# Substitutions in an antibody Fv against a Halomonas histidine kinase

The target is a multi-sensor hybrid histidine kinase from Halomonas, and the sequence used here may be a single domain of it. The site is largely helical, with a few loop residues, and mixes hydrophobic, polar and charged side chains.

Target sequence: MTLPLESLREFDIDAGLVYADGDQELYLEVLAMFHEQLTTEFAGLPQRLRTDITTDLARQAHTLKGSASSVGATHIAAAAQVIDQQIKEGKTSLEVELLDRLHASIQSALHELNSVL

Starting Fv: VH: QVQLQESGPGLVKPSETLSLTCTVSGGSIDFRLYKWTWIRQSPGKGLEWIGHILPKTKTYYNPSLKSRLTISIDTSKTQFSLKLSSVTAADTAIYYCVRKELLTYGIIWGQGTMVTVSS VL: DIQMTQSPSSLSASVGDRVTITCQASQDVDDYLNWYQQKPGKAPKLLIYDIDNLETGVPSRFSGSGSGTDFTFTISSLQPEDIATYFCQHNGKGVSAFGGGTKVEIK

The predicted pose of the binder on its target:
């Protein structure tokens, strides 16, 4: 038995279901994987981006942008897109407000995913 | 670490069914967020995606092959397979099995196996 | 169906030359465009994912660019070990397609 996905505010369900070819069971599995990514490979990423931006951090930011876009996590995707673009433009430091926005979006998404997974 | 190995007949007669198995070692096959993929490569046409399966979900096929193609997975044997019916000389290729991660860029290729369609 | 048209089909260049390979999709493929290198007798190796991102361990002389339907792969200074066939690939959510490949040789 699954909880109604329409209750999620941090996820554009229609966009995420396009990724899953309309398969709601697959979409729930994709959300579970994204939850795992947020708690493992992306854990603390906004804080780590406050320091020197290494090639590995740049790769993580880009991967977060792609994963978030695919699952419909629109607030995370929007913040990660700006970060990804600024890193590709060669910026050596990122705005604190942007990183705080990414952090808040990740925490809000984690809170919602914990309630439905 | 995880390894993929293709197996099956190297020679198949025209109009018969090509059947290949990919054996996965050093890891599980039931993790639902891997795309278990078949790709082939012919001398004249290069690389061609055949299809993939995610465990317990939908199977995805190249439209040009879909009417002749079945991909299946056997989690108890840690294997996934390809069946391509009604083969012709155009199906002669090296066949690869491949594990792709769904949300990230990890990819593992098998060694490839040559299949020749000939009388 | 998305078709990927890759050109040229082959090229010869000298060590140190800039090499450019193009790939055109029959429709917009968004960011899902990858580049692979394949040496004889081996499986393809991912070099560049999502247009312009280098895979781990890939030398910086390799790069990608483009958007929409038109994409470019560049080797800024060709090295002897770069003799290979190069493929573009659209890796969509349900379906995938490869370009026809470009065989790169040293003069």
């Amino acid at each position: 038995m699954t909880l109604p996905l329409e209750s999620l505010r941090e996820f554009d369900i229609d966009a995420g279901l396009v990724y899953a070819d309309g398969d709601q069971e697959l979409y729930l599995e994709v959300l579970a994987m994204f939850h795992e990514q947020l708690t493992t490979e992306f854990a603390g990423l906004p804080q780590r981006l406050r320091t020197d931006i290494t090639t590995d951090l740049a790769r993580q930011a880009h991967t977060l942008k792609g994963s978030a876009s695919s699952v419909g996590a629109t607030h995370i995707a929007a913040a990660a897109q700006v970060i990804d673009q600024q890193i590709k433009e060669g910026k050596t430091s990122l705005e604190v407000e942007l990183l705080d926005r990414l952090h808040a979006s990740i925490q809000s998404a984690l809170h919602e995913l914990n309630s439905v997974l | 670490q995880v390894q993929l190995q293709e197996s099956g007949p190297g020679l198949v007669k025209p109009s018969e069914t090509l059947s290949l198995t990919c054996t996965v070692s050093g890891g599980s096959i039931d993790f639902r967020l891997y795309k278990w993929t078949w790709i082939r490569q012919s001398p004249g046409k290069g690389l061609e995606w055949i299809g993939h399966i995610l465990p317990k979900t939908k199977t995805y096929y190249n439209p040009s092959l879909k009417s002749r193609l079945t991909i299946s997975i056997d989690t108890s044997k840690t294997q996934f397979s390809l069946k391509l019916s009604s083969v012709t000389a155009a199906d002669t290729a090296i066949y690869y099995c491949v594990r792709k991660e769904l949300l990230t860029y990890g990819i593992i290729w098998g060694q490839g196996t040559m299949v020749t369609v000939s009388s | 169906d998305i078709q990927m048209t890759q050109s040229p089909s082959s090229l010869s260049a000298s060590v140190g030359d800039r090499v450019t390979i193009t790939c055109q999709a029959s429709q917009d493929v968004d960011d899902y465009l990858n580049w692979y290198q394949q040496k004889p007798g081996k499986a393809p190796k991912l070099l560049i994912y999502d247009i312009d991102n280098l895979e781990t361990g890939v030398p910086s002389r390799f790069s990608g660019s483009g958007s929409g339907t038109d994409f470019t792969f560049t080797i800024s200074s060709l090295q002897p070990e770069d003799i290979a066939t190069y493929f573009c690939q659209h890796n969509g959510k349900g379906v995938s397609a490869f370009g026809g490949g470009t065989k790169v040789e040293i003069k």

Binder residues carry HC or LC for the heavy or light chain, and residues without a prefix belong to the target. Numbering runs sequentially along each chain and follows no antibody scheme. All structures and changes in binding are predicted, not measured. Each variant is built on the best design so far, the reference, and compared with it.

In the starting model, HC L103 lies against Y19, V30, M33 and V71, while HC R32 and HC K58 pair with E29 and D21. The light chain gathers around H62 and the basic residues R59, K65 and K88.

## HC L102V and LC Y49R

With HC L102V and LC Y49R in place, the Fv is predicted to bind worse. In the reference, HC L102 in CDR-H3 rests on Y19 and hydrogen-bonds to it through the backbone, while the framework residue LC Y49 bonds to R59 and lies against H62. The variant cannot be placed reliably, so its contacts are unknown. An arginine near R59 could be repelled, but that is conjecture. The starting design remains the reference.

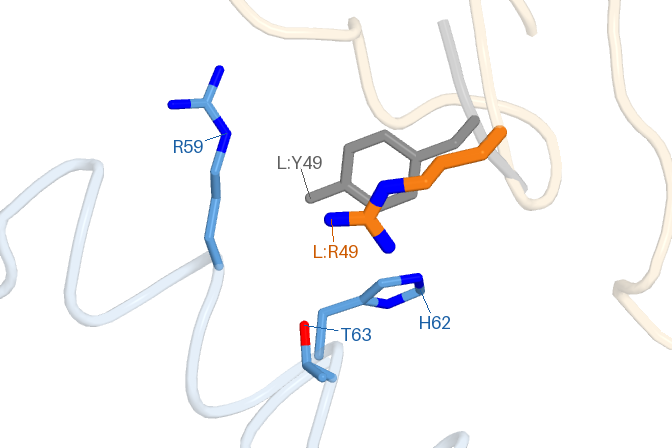
LC Y49R beside R59, H62 and T63, with the old side chain gray, the new one orange and target residues blue. In every panel, a dashed line is a polar contact in that particular model; only those that persist from model to model count as bonds in the text.

## HC E101K and LC K93H

Swapped into the reference, HC E101K and LC K93H greatly boost predicted binding. LC H93 in CDR-L3 keeps the lysine's packing against Y19 and adds hydrogen bonds to the backbone of V18 and Y19. HC K101 only grazes M33, where the glutamate had no stable contact. Nearby, however, HC L103 gains contact with F34 and backbone hydrogen bonds to Y19 and Q37, although HC T57 leaves L26.

The charge reversal may help seat CDR-H3 against a helix bearing several glutamates, but the two effects cannot be separated here. Both substitutions are carried forward.

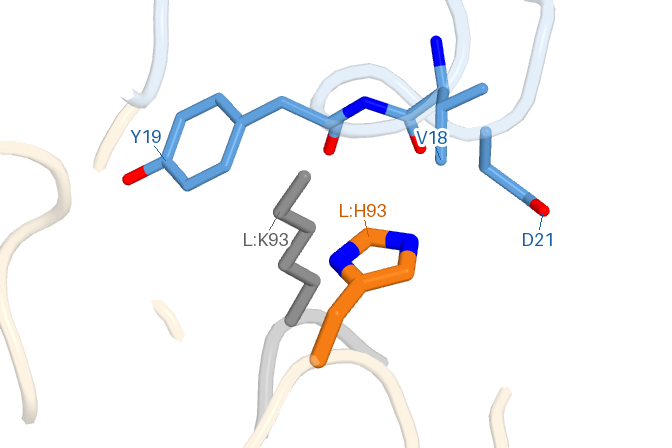
LC K93H with target residues V18, Y19 and D21.

## HC P55L, HC K58L and LC G94Q

After HC P55L, HC K58L and LC G94Q, the Fv is expected to bind more tightly. In CDR-H2, the proline had no lasting contact and the lysine by now only brushed D21. HC L55 reaches A20, L26 and V30, and HC L58 covers A20, D21 and L26. LC Q94 adds a faint touch on V18 and D21.

Covering this largely nonpolar patch probably outweighs the losses in CDR-H1, where HC R32 gives up a salt bridge to E25 and HC L33 comes off E29 and V30. All three substitutions are kept.

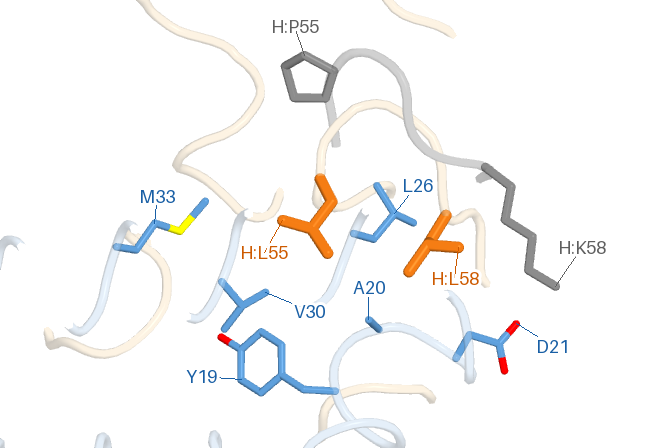
HC P55L and HC K58L near A20, D21, L26 and V30, with the old binder superposed on the new pose.

## HC T104N and LC N53S

The computed verdict on HC T104N and LC N53S is essentially unchanged binding. HC N104 stays at the fringe of E41 and T63, much as the threonine did. LC S53 keeps the hydrogen bond to K88 but loses the asparagine's bond and packing with H62, which suggests those particular contacts are dispensable. Neither substitution is adopted.

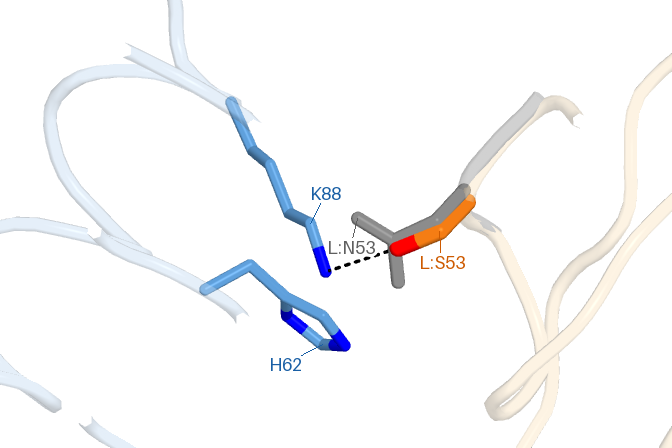
LC N53S with target residues H62 and K88.

## HC L54R and LC D31E

With HC L54R and LC D31E, the Fv is modelled to bind better. HC L54 hardly reached Y19, whereas the arginine hydrogen-bonds to its backbone, and HC Y60 picks up a bond to D21. LC E31 retains the aspartate's salt bridge to K65. The new contacts are on the heavy chain, though the longer acid may also meet K65 more comfortably. This variant becomes the reference.

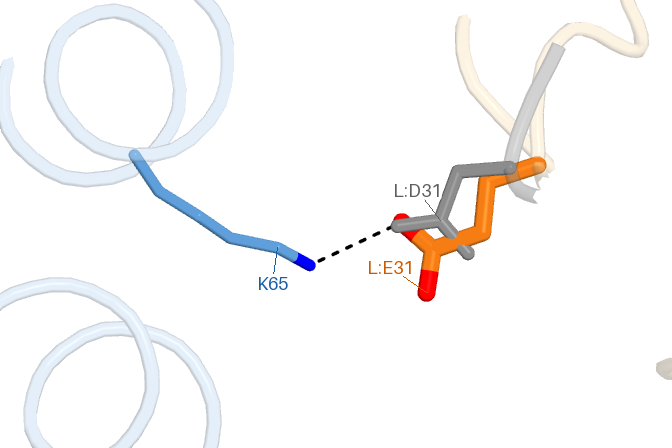
LC D31E beside target residue K65.

## HC L103Y and LC D50S

Introduced into the reference, HC L103Y and LC D50S severely impair predicted binding. The leucine nestles among Y19, V30, M33, F34, Q37, S67 and V71, with backbone hydrogen bonds to Q37 and S67. The tyrosine loses those bonds and touches only S67, S70 and V71, as though its larger, polar-tipped ring cannot enter the pocket.

LC S50 still bonds to H62 but no longer packs against it, and LC N53 lets go of H62 and K88, so the damage may come from both chains. A new salt bridge from LC E55 to R59 does not compensate, and the variant is dropped.

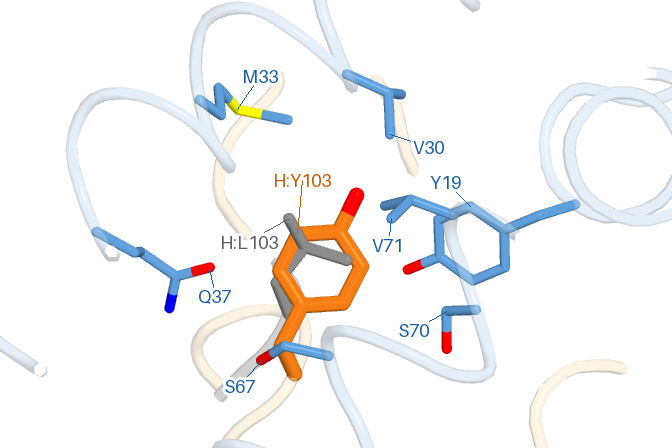
HC L103Y among Y19, V30, M33, Q37, S67, S70 and V71.

## HC L58V, HC T104W and LC Y32Q

After HC L58V, HC T104W and LC Y32Q, the Fv is expected to bind more loosely. The shorter HC V58 keeps D21 but falls short of A20 and L26, and LC Q32 loses the tyrosine's glancing contact with S70. HC W104 does pack against Q37 and bond to E41, yet HC L103 slips off V30, and LC H93 trades its packing on Y19 for a bond to the V18 backbone. The lost hydrophobic contact seems to count for more than the gains. The reference stands.

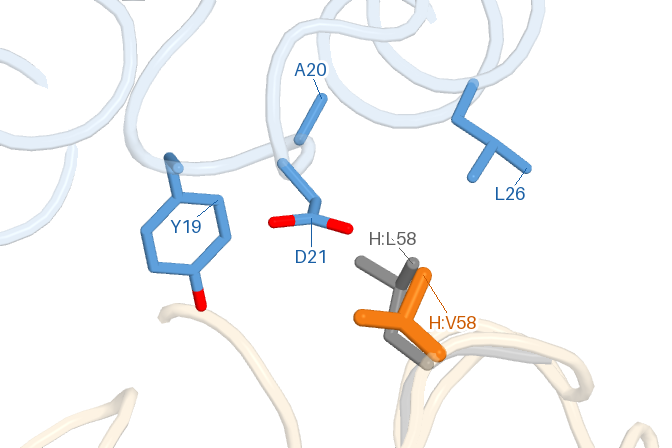
HC L58V with Y19, A20, D21 and L26.

## HC L33K, HC G106D and LC V95S

The verdict on HC L33K, HC G106D and LC V95S is improved predicted binding. HC K33 still lies against M33, as lysine's aliphatic stem allows, and its amine pairs with E36. HC D106 forms a salt bridge with R59, where glycine had no stable contact. R59 also pairs with LC E55 and exchanges a backbone hydrogen bond from LC L54 for one from HC Y105.

Neither residue at LC 95 engages the target, so better charge pairing is the likeliest explanation. All three substitutions enter the reference.

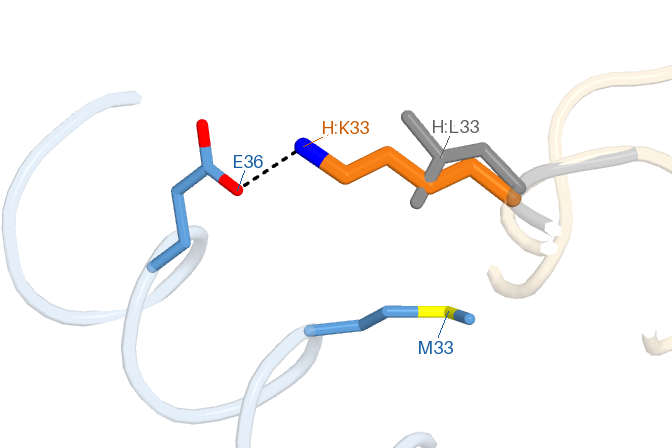
HC L33K beside M33 and E36.

## HC R32Y and LC H93L

With HC R32Y and LC H93L in place, the Fv is predicted to bind about as well. HC Y32 settles against E29, which the arginine only skimmed, and LC L93 packs against Y19 as the histidine does. That contact apparently does not require an imidazole, though opposing effects could be cancelling. The reference is unchanged.

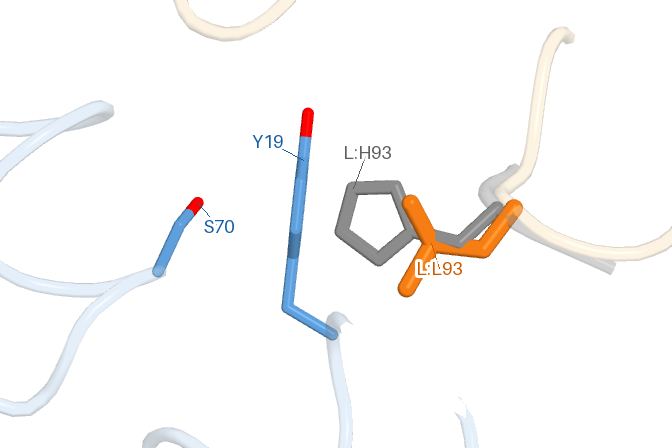
LC H93L with Y19 and S70.

## LC D50N, LC E55Y and LC H93Q

Placed in the reference, LC D50N, LC E55Y and LC H93Q sharply weaken computed binding. LC N50 loses the aspartate's hydrogen bond and close packing with H62, and LC Y55 cannot replace the salt bridge to R59. CDR-H3 suffers too: HC Y105 loses its backbone bond to R59 and its packing on H62, and HC L103 its backbone bond to Q37.

Since LC Q93 still rests on Y19, the more plausible cause is removing two acids from opposite a basic surface. None of these substitutions is kept.

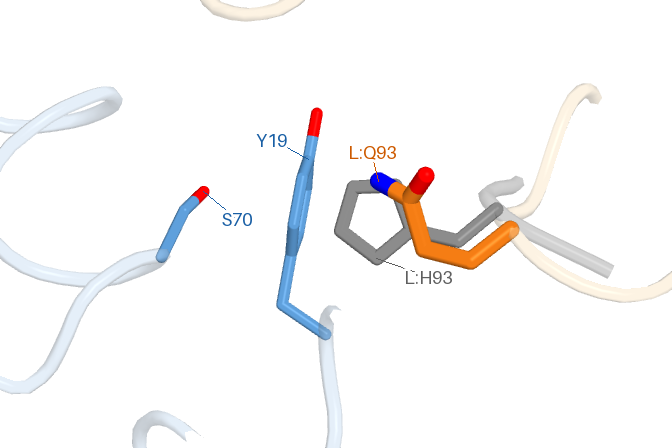
LC H93Q with Y19 and S70.

## HC K33L and LC H93K

After HC K33L and LC H93K, both returns to starting residues, the Fv is expected to bind less tightly. Packing on M33 and Y19 survives, and HC L55 even gains contact with Y19, but the salt bridge to E36 is gone. This supports a role for the charge on HC K33 without excluding a cost from lysine at LC 93. The reference keeps HC K33 and LC H93.

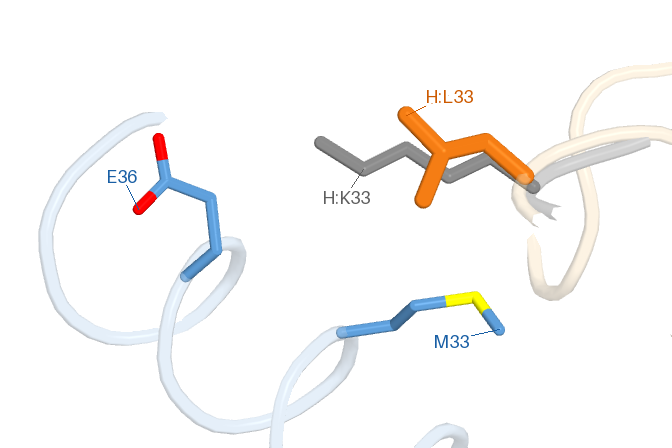
HC K33L beside M33 and E36.

## LC Y49Q, LC E55W and LC T56E

The modelled verdict on LC Y49Q, LC E55W and LC T56E is reduced binding. LC Y49 lies against both R59 and H62, whereas the glutamine scarcely reaches H62. LC W55 and LC E56 both pack against R59, but the salt bridge from LC E55 and the backbone bond from HC Y105 disappear. Extra packing around this arginine appears a poor exchange for those polar partners and the tyrosine ring. The variant is set aside.

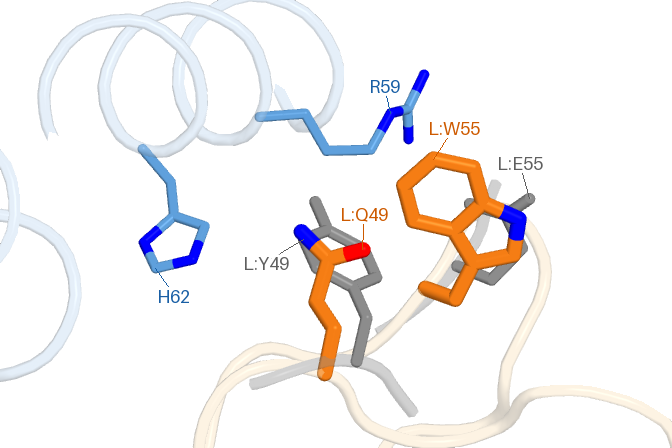
LC Y49Q and LC E55W with R59 and H62.

## HC W36F, HC Y105I and LC Q94Y

With HC W36F, HC Y105I and LC Q94Y, predicted binding stays about the same. HC I105 packs against R59 but gives up the tyrosine's hydrogen bonds to R59 and H62 and its packing on H62 and T63. HC L103 also loses its backbone bond to S67. Meanwhile LC Y94, replacing a marginal glutamine, bonds to the V18 backbone and lies against V18 and D21. HC 36 has no stable target contact either way. Gains and losses may simply balance, and the reference is retained.

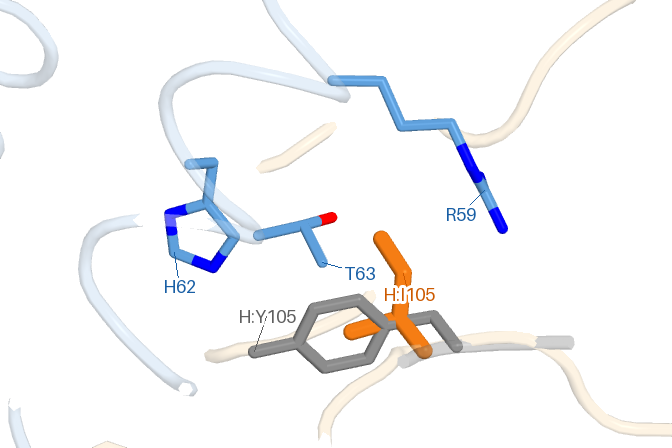
HC Y105I with R59, H62 and T63.

## HC T104H, HC Y105R and LC N53D

Swapped into the reference, HC T104H, HC Y105R and LC N53D impair predicted binding. HC R105 loses the tyrosine's hydrogen bonds and brings a positive charge up against R59. LC Y49 comes away from R59 and H62, and LC D50 stops packing on H62. HC H104 gains a bond to E41, and LC D53 bonds to H62 in place of K88. Repulsion at R59 and the loosened packing around it probably dominate. These substitutions are not carried forward.

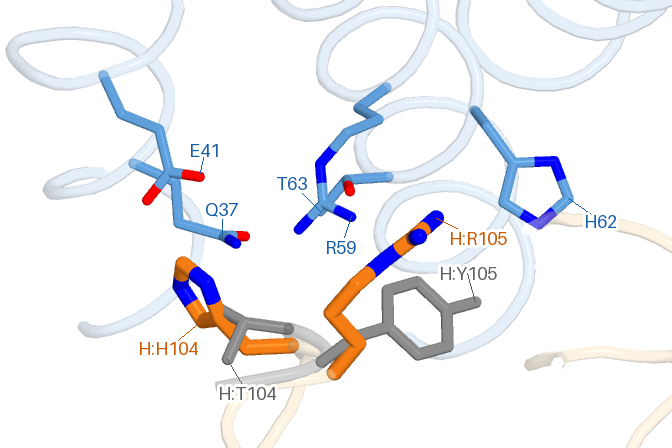
HC Y105R and HC T104H with Q37, E41, R59, H62 and T63.

## The resulting design and what the target favors

The best design overall carries HC L33K, HC L54R, HC P55L, HC K58L, HC E101K and HC G106D, together with LC D31E, LC K93H, LC G94Q and LC V95S. It is predicted to bind far better than the starting Fv, and its interface is modelled with confidence.

Final Fv: VH: QVQLQESGPGLVKPSETLSLTCTVSGGSIDFRKYKWTWIRQSPGKGLEWIGHIRLKTLTYYNPSLKSRLTISIDTSKTQFSLKLSSVTAADTAIYYCVRKKLLTYDIIWGQGTMVTVSS VL: DIQMTQSPSSLSASVGDRVTITCQASQDVDEYLNWYQQKPGKAPKLLIYDIDNLETGVPSRFSGSGSGTDFTFTISSLQPEDIATYFCQHNGHQSSAFGGGTKVEIK

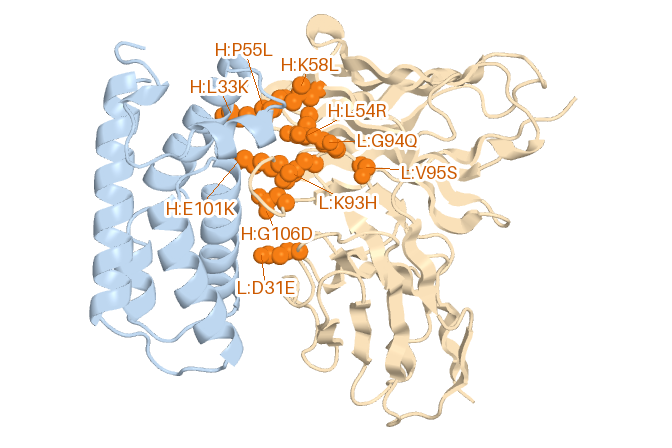
The whole final complex, with the target pale blue, the binder pale orange and side chains that differ from the start as orange spheres.

On the hydrophobic side of the site, the predictions favor leucine at HC 103, seated among Y19, M33, F34 and V71, and leucines at HC 55 and HC 58 to cover A20, L26 and V30. Around these they favor long basic side chains, with HC K33 reaching past M33 to E36 and HC R54 bonding to the Y19 backbone. HC K101 and LC H93 together bring the one large predicted gain, although leucine also appears tolerated at LC 93.

On the basic side, the models favor acids: HC D106 and LC E55 at R59, LC D50 at H62, LC E31 at K65 and LC D52 at K88, with the ring of LC Y49 against R59 and H62. HC 105 seems to accept tyrosine or, alongside other changes, isoleucine.

The predictions argue against a bulky aromatic at HC 103, a shorter side chain at HC 58, positive charge beside R59, and removal of the acids facing R59 and H62. Because every variant combines substitutions, each of these preferences remains an inference.